A helical minibinder against an Smr/MutS family protein

The binder covers a surface made of beta strands, a short helical stretch and the adjoining loops. The target is an Smr/MutS family protein from unclassified Bacillota, possibly a single domain of it, and the binder is a 90-residue miniprotein built around three helices. All structures and effects on binding here are computed estimates, and none has been tested by experiment.

Target sequence: MREVDLHGMPTSQALDAFAIAYENALRETPGRPFKVIHGYGSSGEGGHTRNAIRSWLRASSSSLTWVPGEEVDGNPGYTLVYPERRLPKGAARMHDAIVDYCSRERTRSHVIGRFVRRASEAEIAEALRQLEMKGRLRTFVRQGKKYYIASDR

Starting binder sequence: NKLVEPLSRKEFEEGVKRAEGLLREAEKAHKKENDGSAYIHAFALLILANYLLPRARTKEEKRQARALQARAQALMREAEENHERRRRNQ

Here is the predicted structure of the unmutated complex.
Amino acid sequence: MREVDLHGMPTSQALDAFAIAYENALRETPGRPFKVIHGYGSSGEGGHTRNAIRSWLRASSSSLTWVPGEEVDGNPGYTLVYPERRLPKGAARMHDAIVDYCSRERTRSHVIGRFVRRASEAEIAEALRQLEMKGRLRTFVRQGKKYYIASDR
Amino acid sequence: NKLVEPLSRKEFEEGVKRAEGLLREAEKAHKKENDGSAYIHAFALLILANYLLPRARTKEEKRQARALQARAQALMREAEENHERRRRNQ
Repeated sequence: MREVDLHGMPTSQALDAFAIAYENALRETPGRPFKVIHGYGSSGEGGHTRNAIRSWLRASSSSLTWVPGEEVDGNPGYTLVYPERRLPKGAARMHDAIVDYCSRERTRSHVIGRFVRRASEAEIAEALRQLEMKGRLRTFVRQGKKYYIASDR
Repeated sequence: NKLVEPLSRKEFEEGVKRAEGLLREAEKAHKKENDGSAYIHAFALLILANYLLPRARTKEEKRQARALQARAQALMREAEENHERRRRNQ
């Protein structure tokens, strides 16, 4: 199994190394997961790197699937990544980030408030419409309020 | 087999419950035709089953771990076959 070892790196260098390793895995071993070794929660950079990597993975659901080591063998020091497409950029990155934010139910105002620094309200509203049309979000009404929640994929 | 300490009964049961969760995720992904998710969850299940087997104390625990291994391998093969079929049909 392909591995990338990020432990002991400053987090910014680790993110760069991850992006390179991801692209190599996607190109050279398509259809195979790889292991990202990042460490965890002790003093030093391990917990920061884990959090940064996993935040990136959560906001990349259109391109990949992943499983934390805690859910595999109880080891928080690694993550399994299954690459299917290039890491998202631009609008696709924002769409994936919105889907992640809606992993719990959110109102339209919640989503707009979360993403207003990245895009206009109109762009966020259009992203929500497209995500619902594509089936990545579904909506429901509770007590007169409309909510968004991530759909199955 | 290296010399590994067996898990307590409670720890082994917790491992089996985690394995059942991974199995459910793999099966859910398979029903939704999400080959990548099916594969990675089945792969994670195989890793966990390989961890449990040498740490099993009883014949029943060994049988459970081997059954999880076999199920994981079958789901991985199904996901690979489905992925290959979809790739060709493009």

At the start, binder helix 2 lies across the target's strand residues T65 to V67 and L80 to Y82, reaching P33 in a loop and V72 in the short helix. Binder helices 1 and 3 add contacts at the edges. Each step changes the current lead, the best design so far, and is compared with it.

Step 1. The change is G to Q at position 36, in helix 2, where the glycine only grazes the target's T65, Y82 and E84. Relative to the starting design, this is predicted to weaken the association greatly. The variant has no reliable bound model. Glycine probably lets the helix approach the strands closely, leaving too little room for a glutamine side chain.

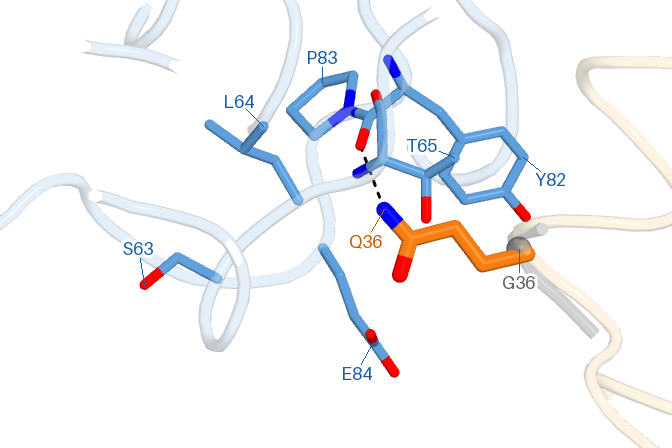
G to Q at binder position 36, with the old residue in gray, the new one in orange and target residues, including T65, Y82 and E84, in blue. In every panel, a dashed line is a polar contact in that particular model; the discussion ignores those that don't recur across predictions.

Step 2. Two changes come together: V to A at position 4, in a loop, and E to K at position 25, in helix 1. Neither old residue touches the target consistently. Set against the current lead, the variant is a stronger binder by prediction, and it becomes the new lead. A4 stays out of contact, but K25 forms a salt bridge with the target's E71, and binder K28 gains one with the target's D152. Reversing a negative charge near an acidic residue is a plausible reason, although neither change is tested alone.

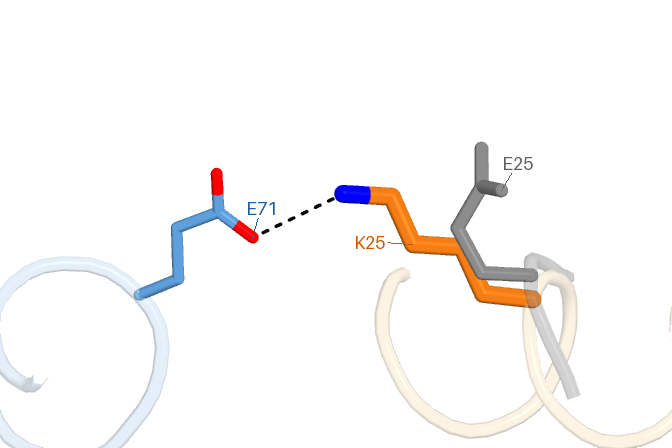
E to K at binder position 25, with target E71.

Step 3. The change is I to E at position 40, in helix 2. The isoleucine nestles among the target's P33, T65, W66, V67, L80, V81 and Y82. The prediction flags a possible large loss of affinity, and the lead stays. No dependable complex emerges. Burying a carboxylate in this mostly nonpolar patch would strip it of water with little in return, which likely explains the result.

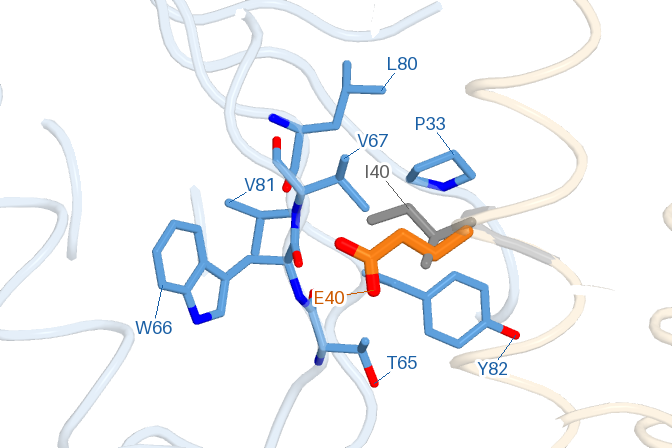
I to E at binder position 40, laid onto the lead's pose, with target P33, T65 to V67 and L80 to Y82.

Step 4. The change is L to N at position 48, in helix 2, where the leucine only brushes the target's V72. The variant is expected to bind more tightly than the current lead, and it takes over. N48 hydrogen-bonds to the backbone of V72. Elsewhere, binder R18 gains contact with the target's D73 and G74, and binder I47 with the target's L80. A short amide seems to suit this spot because it can pair with exposed backbone, which leucine's side chain cannot.

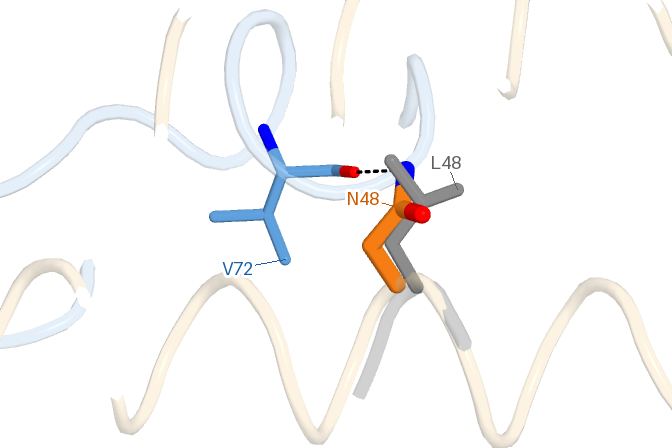
L to N at binder position 48, with target V72.

Step 5. The changes are F to R at position 43, in helix 2, and E to K at position 61, in helix 3. The phenylalanine rests against the target's M1 and P33, while the glutamate has no lasting contact. After both, the modeled binder holds on far more loosely than the current lead, so neither is kept. Its position on the target becomes uncertain. A charged arginine against nonpolar side chains is the likelier cause, but the two effects are not separated.

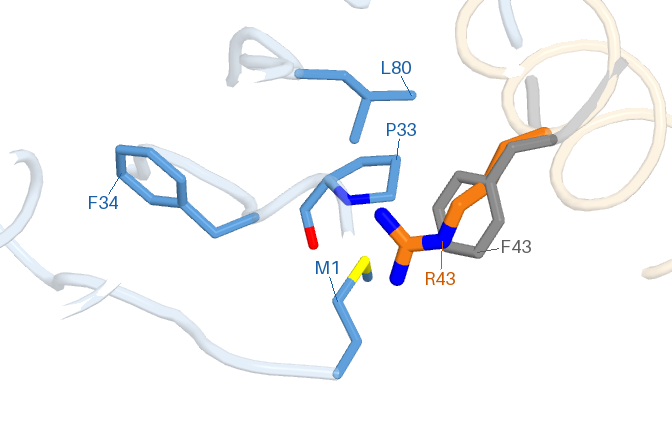
F to R at binder position 43, laid onto the lead's pose, with target M1, P33, F34 and L80.

Step 6. The change is E to Q at position 78, in helix 3, a residue with no regular target contact. Relative to the current lead, the computed association is essentially unaltered, and the change is dropped. The glutamine also stays clear of the target, so losing this charge apparently matters little.

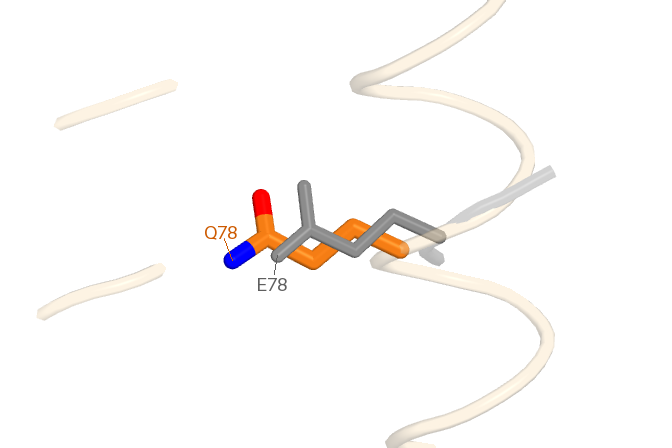
E to Q at binder position 78, with no target residue near enough to draw.

Step 7. The change is S to A at position 37, in helix 2, where the serine lightly touches the target's T65. The variant is predicted to be about equivalent to the current lead, which remains in place. Alanine makes the same faint contact, suggesting that the serine hydroxyl adds little.

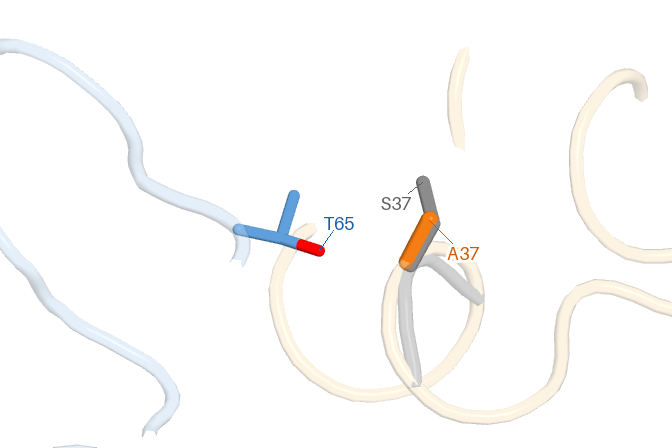
S to A at binder position 37, with target T65.

Step 8. The changes are L to Y at position 22, in helix 1, and A to M at position 44, in helix 2. The leucine leans on the target's E71 and the alanine on its V72. The model flags a possible large drop in affinity, and both are discarded. No trustworthy bound arrangement is found. Each change adds bulk where the binder already meets the target's short helix, so crowding is plausible, from either or both.

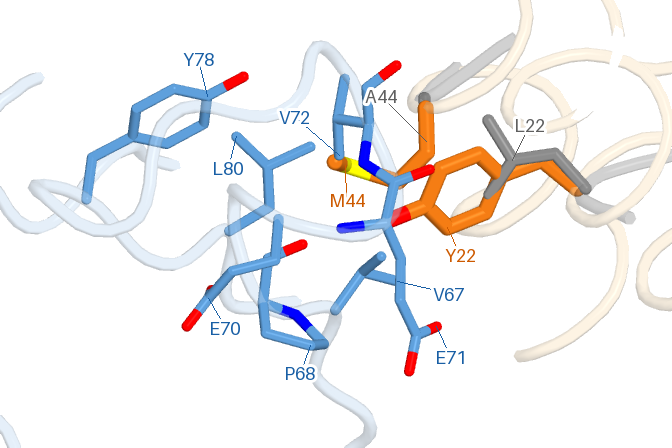
A to M at binder position 44 and L to Y at position 22, laid onto the lead's pose, with target residues including V67, E71, V72 and L80.

Step 9. The changes are R to E at position 18, in helix 1, and I to S at position 40. The arginine hydrogen-bonds to the backbone of the target's E70 and lies against D73 and G74, while the isoleucine fills the nonpolar patch on the strands. The variant is expected to bind far less tightly than the current lead and is set aside. It cannot be placed on the target with confidence. E18 would face an acidic stretch, and S40 would leave the patch largely unfilled. Either could account for the result.

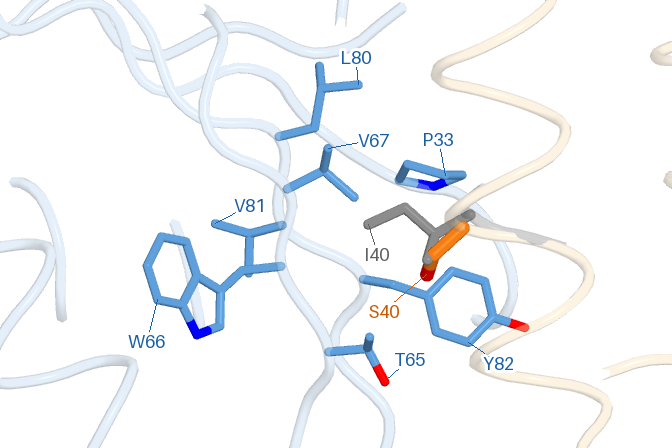
I to S at binder position 40, laid onto the lead's pose, with target P33, T65 to V67 and L80 to Y82.

Step 10. The changes are R to N at position 18 and A to V at position 44. The arginine runs along the target's E70, D73 and G74, and the alanine meets its V72. With these changes, the predicted hold is much looser than that of the current lead, which is retained. Modeling gives no convincing complex. Asparagine lacks arginine's reach and charge, and the branched valine may be too wide for its site as well as less suited to a helix.

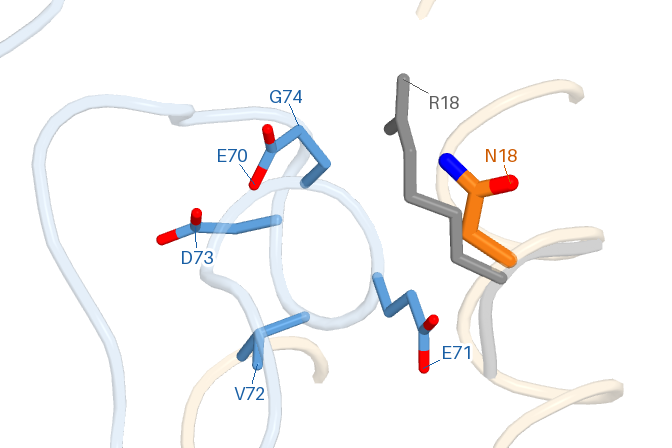
R to N at binder position 18, laid onto the lead's pose, with target E70 to G74.

Step 11. R to N at position 18 is now paired with K to Y at position 32, also in helix 1. The arginine has the contacts just described. The lysine forms a salt bridge with the target's D152 and lies against R153, hydrogen-bonding to its backbone. Relative to the current lead, the pair weakens the predicted association and is not kept. N18 only skims the target's E71 and Y32 has no persistent contact, although binder F43 gains contact with the target's L80. Losing either basic side chain could be responsible. The milder loss than in step 10 suggests that valine at position 44 contributes to that earlier result.

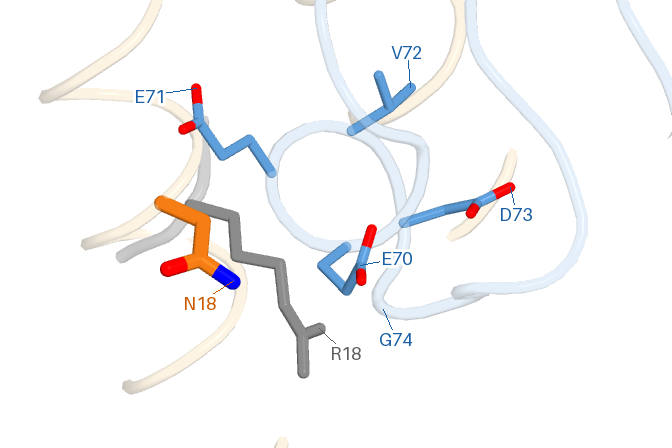
R to N at binder position 18, with target E70 to G74.

Step 12. The changes are K to R at position 32 and Y to F at position 51, in helix 2. The lysine engages the target's D152 and R153, and the tyrosine rests on its D73. Set against the current lead, the variant is a comparable binder in the model, so the lead stands. The new arginine keeps the salt bridge with D152 but not the R153 contacts, and F51 still meets D73. Preserving the charge and the ring appears to be enough.

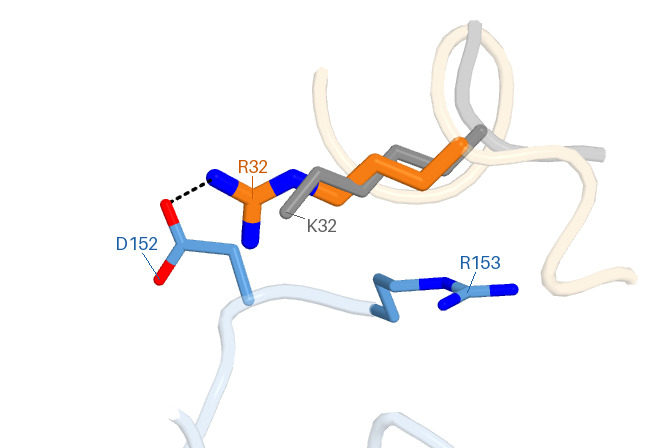
K to R at binder position 32, with target D152 and R153.

Step 13. The change is F to Y at position 43, where the ring contacts the target's M1 and P33. The prediction flags this as possibly neutral for affinity, and it is not adopted. Tyrosine touches the same residues, so its hydroxyl seems to be accommodated without benefit.

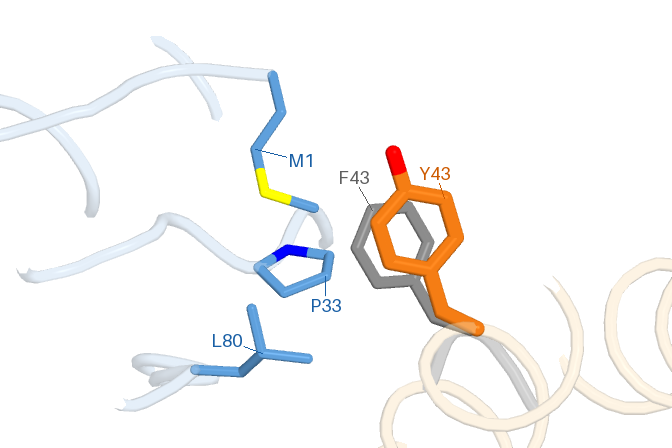
F to Y at binder position 43, with target M1, P33 and L80.

Step 14. The change is F to V at position 43, again replacing the ring that meets the target's M1 and P33. The variant is expected to bind more tightly than the current lead, and it becomes the lead. Valine keeps the contact with P33 and loses the one with M1. The contacts alone do not explain the gain. A compact nonpolar side chain may let the helix seat more comfortably than either aromatic ring does.

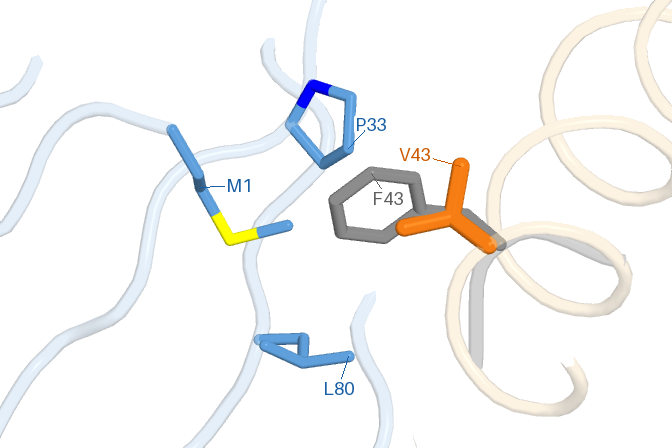
F to V at binder position 43, with target M1, P33 and L80.

Step 15. The change is R to K at position 18. In this lead, the arginine lies along the target's E71, D73 and G74. After the change, the modeled binder holds on more loosely than the current lead, so arginine stays. Lysine makes only glancing contacts with target residues E70 to G74. Because the charge is preserved, the loss suggests that arginine's length and broad, flat guanidinium group matter here.

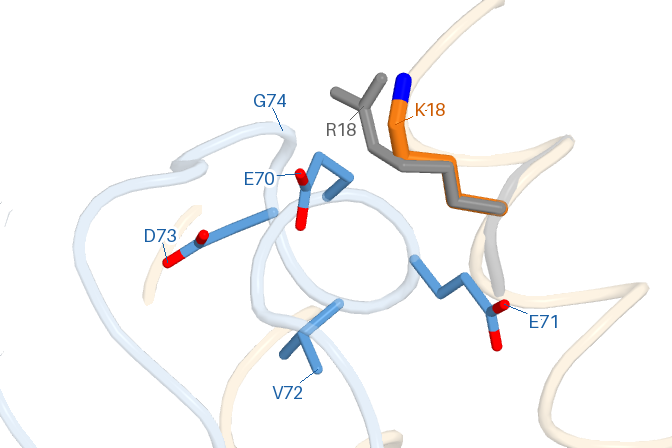
R to K at binder position 18, with target E70 to G74.

Step 16. The change is I to L at position 47, in helix 2, where the isoleucine spans the target's V72 and L80. Relative to the current lead, the predicted association is about the same, and isoleucine is retained. Leucine touches only L80. Binder R18 also loses contact with the target's G74, and binder A44 with its V72. The site seems to accept either nonpolar shape, though the contacts do not show why these losses cost so little.

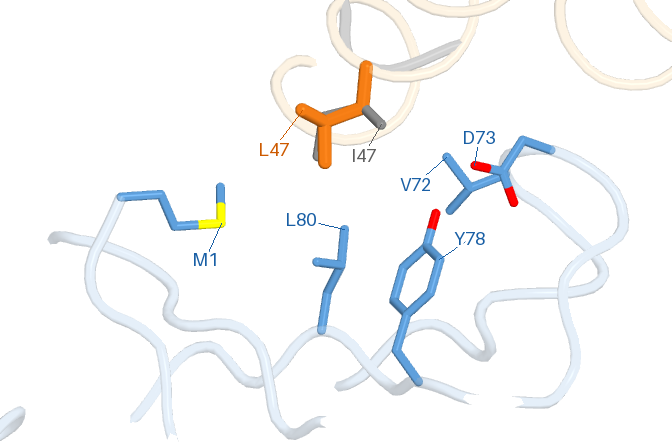
I to L at binder position 47, with target residues including V72 and L80.

Step 17. S to A at position 37 is tried on the newer lead, where the serine still just reaches the target's T65. The variant is computed to be a roughly equivalent binder and is not carried forward. Alanine keeps that marginal contact, so either small residue appears to serve.

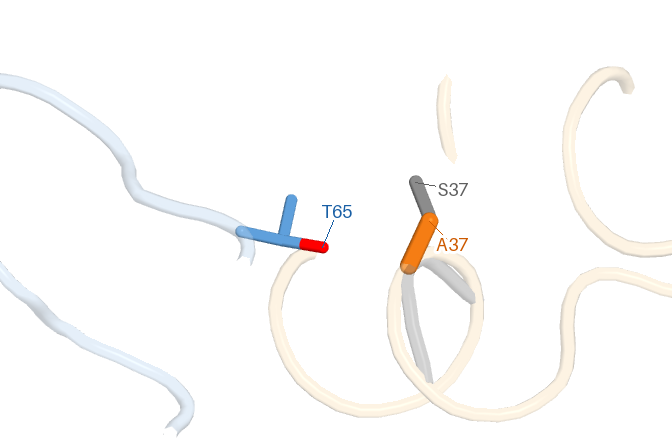
S to A at binder position 37, with target T65.

Step 18. The change is E to Q at position 11, in helix 1, where the glutamate makes no sustained target contact. The model flags it as possibly making no difference to affinity, and the lead is unchanged. Glutamine makes no sustained contact either, which probably explains the lack of effect.

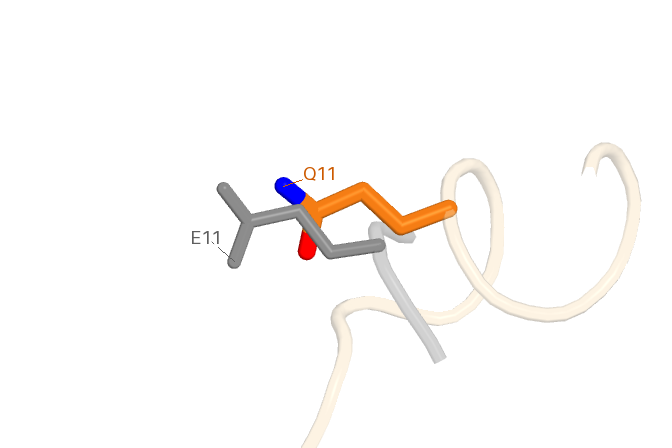
E to Q at binder position 11, with no target residue near enough to draw.

The best design overall is the lead from step 14. It carries V to A at position 4, E to K at position 25, F to V at position 43 and L to N at position 48. It is predicted to bind far better than the starting design, and its interface is modeled with confidence.

Final binder sequence: NKLAEPLSRKEFEEGVKRAEGLLRKAEKAHKKENDGSAYIHAVALLINANYLLPRARTKEEKRQARALQARAQALMREAEENHERRRRNQ

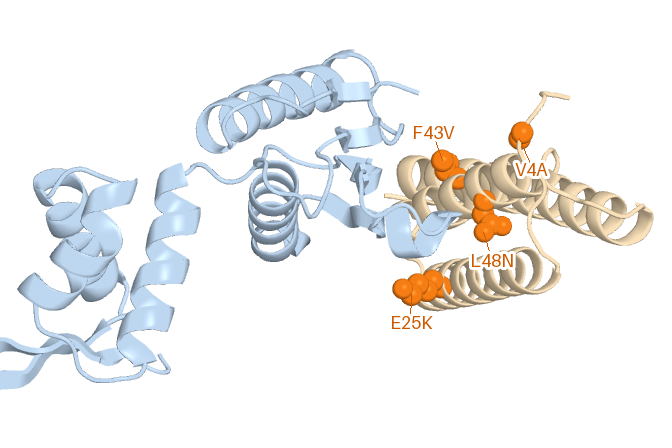
The whole final complex, with the target in pale blue, the binder in pale orange and side chains that differ from the start as orange spheres.

The predictions favor a nonpolar center on binder helix 2. I40 sits in the patch formed by the target's P33, T65 to V67 and L80 to Y82. Beside it, valine at position 43 is preferred to an aromatic ring against target P33, and isoleucine or leucine at position 47 covers target L80. Positions close to the target are best left small: glycine at 36 and probably alanine at 44.

Along the target's acidic stretch from E70 to G74, the predictions favor arginine at binder position 18, asparagine at 48 to bond with the backbone of target V72, and probably lysine at 25 to pair with target E71. Binder L22, Y39, H41, Y51 and E80 complete the modeled interface, though none is changed alone. The predictions argue against a charge at position 40, added bulk at 36 and a shorter side chain at 18, even one that stays positive. Less directly, since they come only in paired changes, serine at 40, arginine at 43 and larger residues at 22 or 44 also look worth avoiding.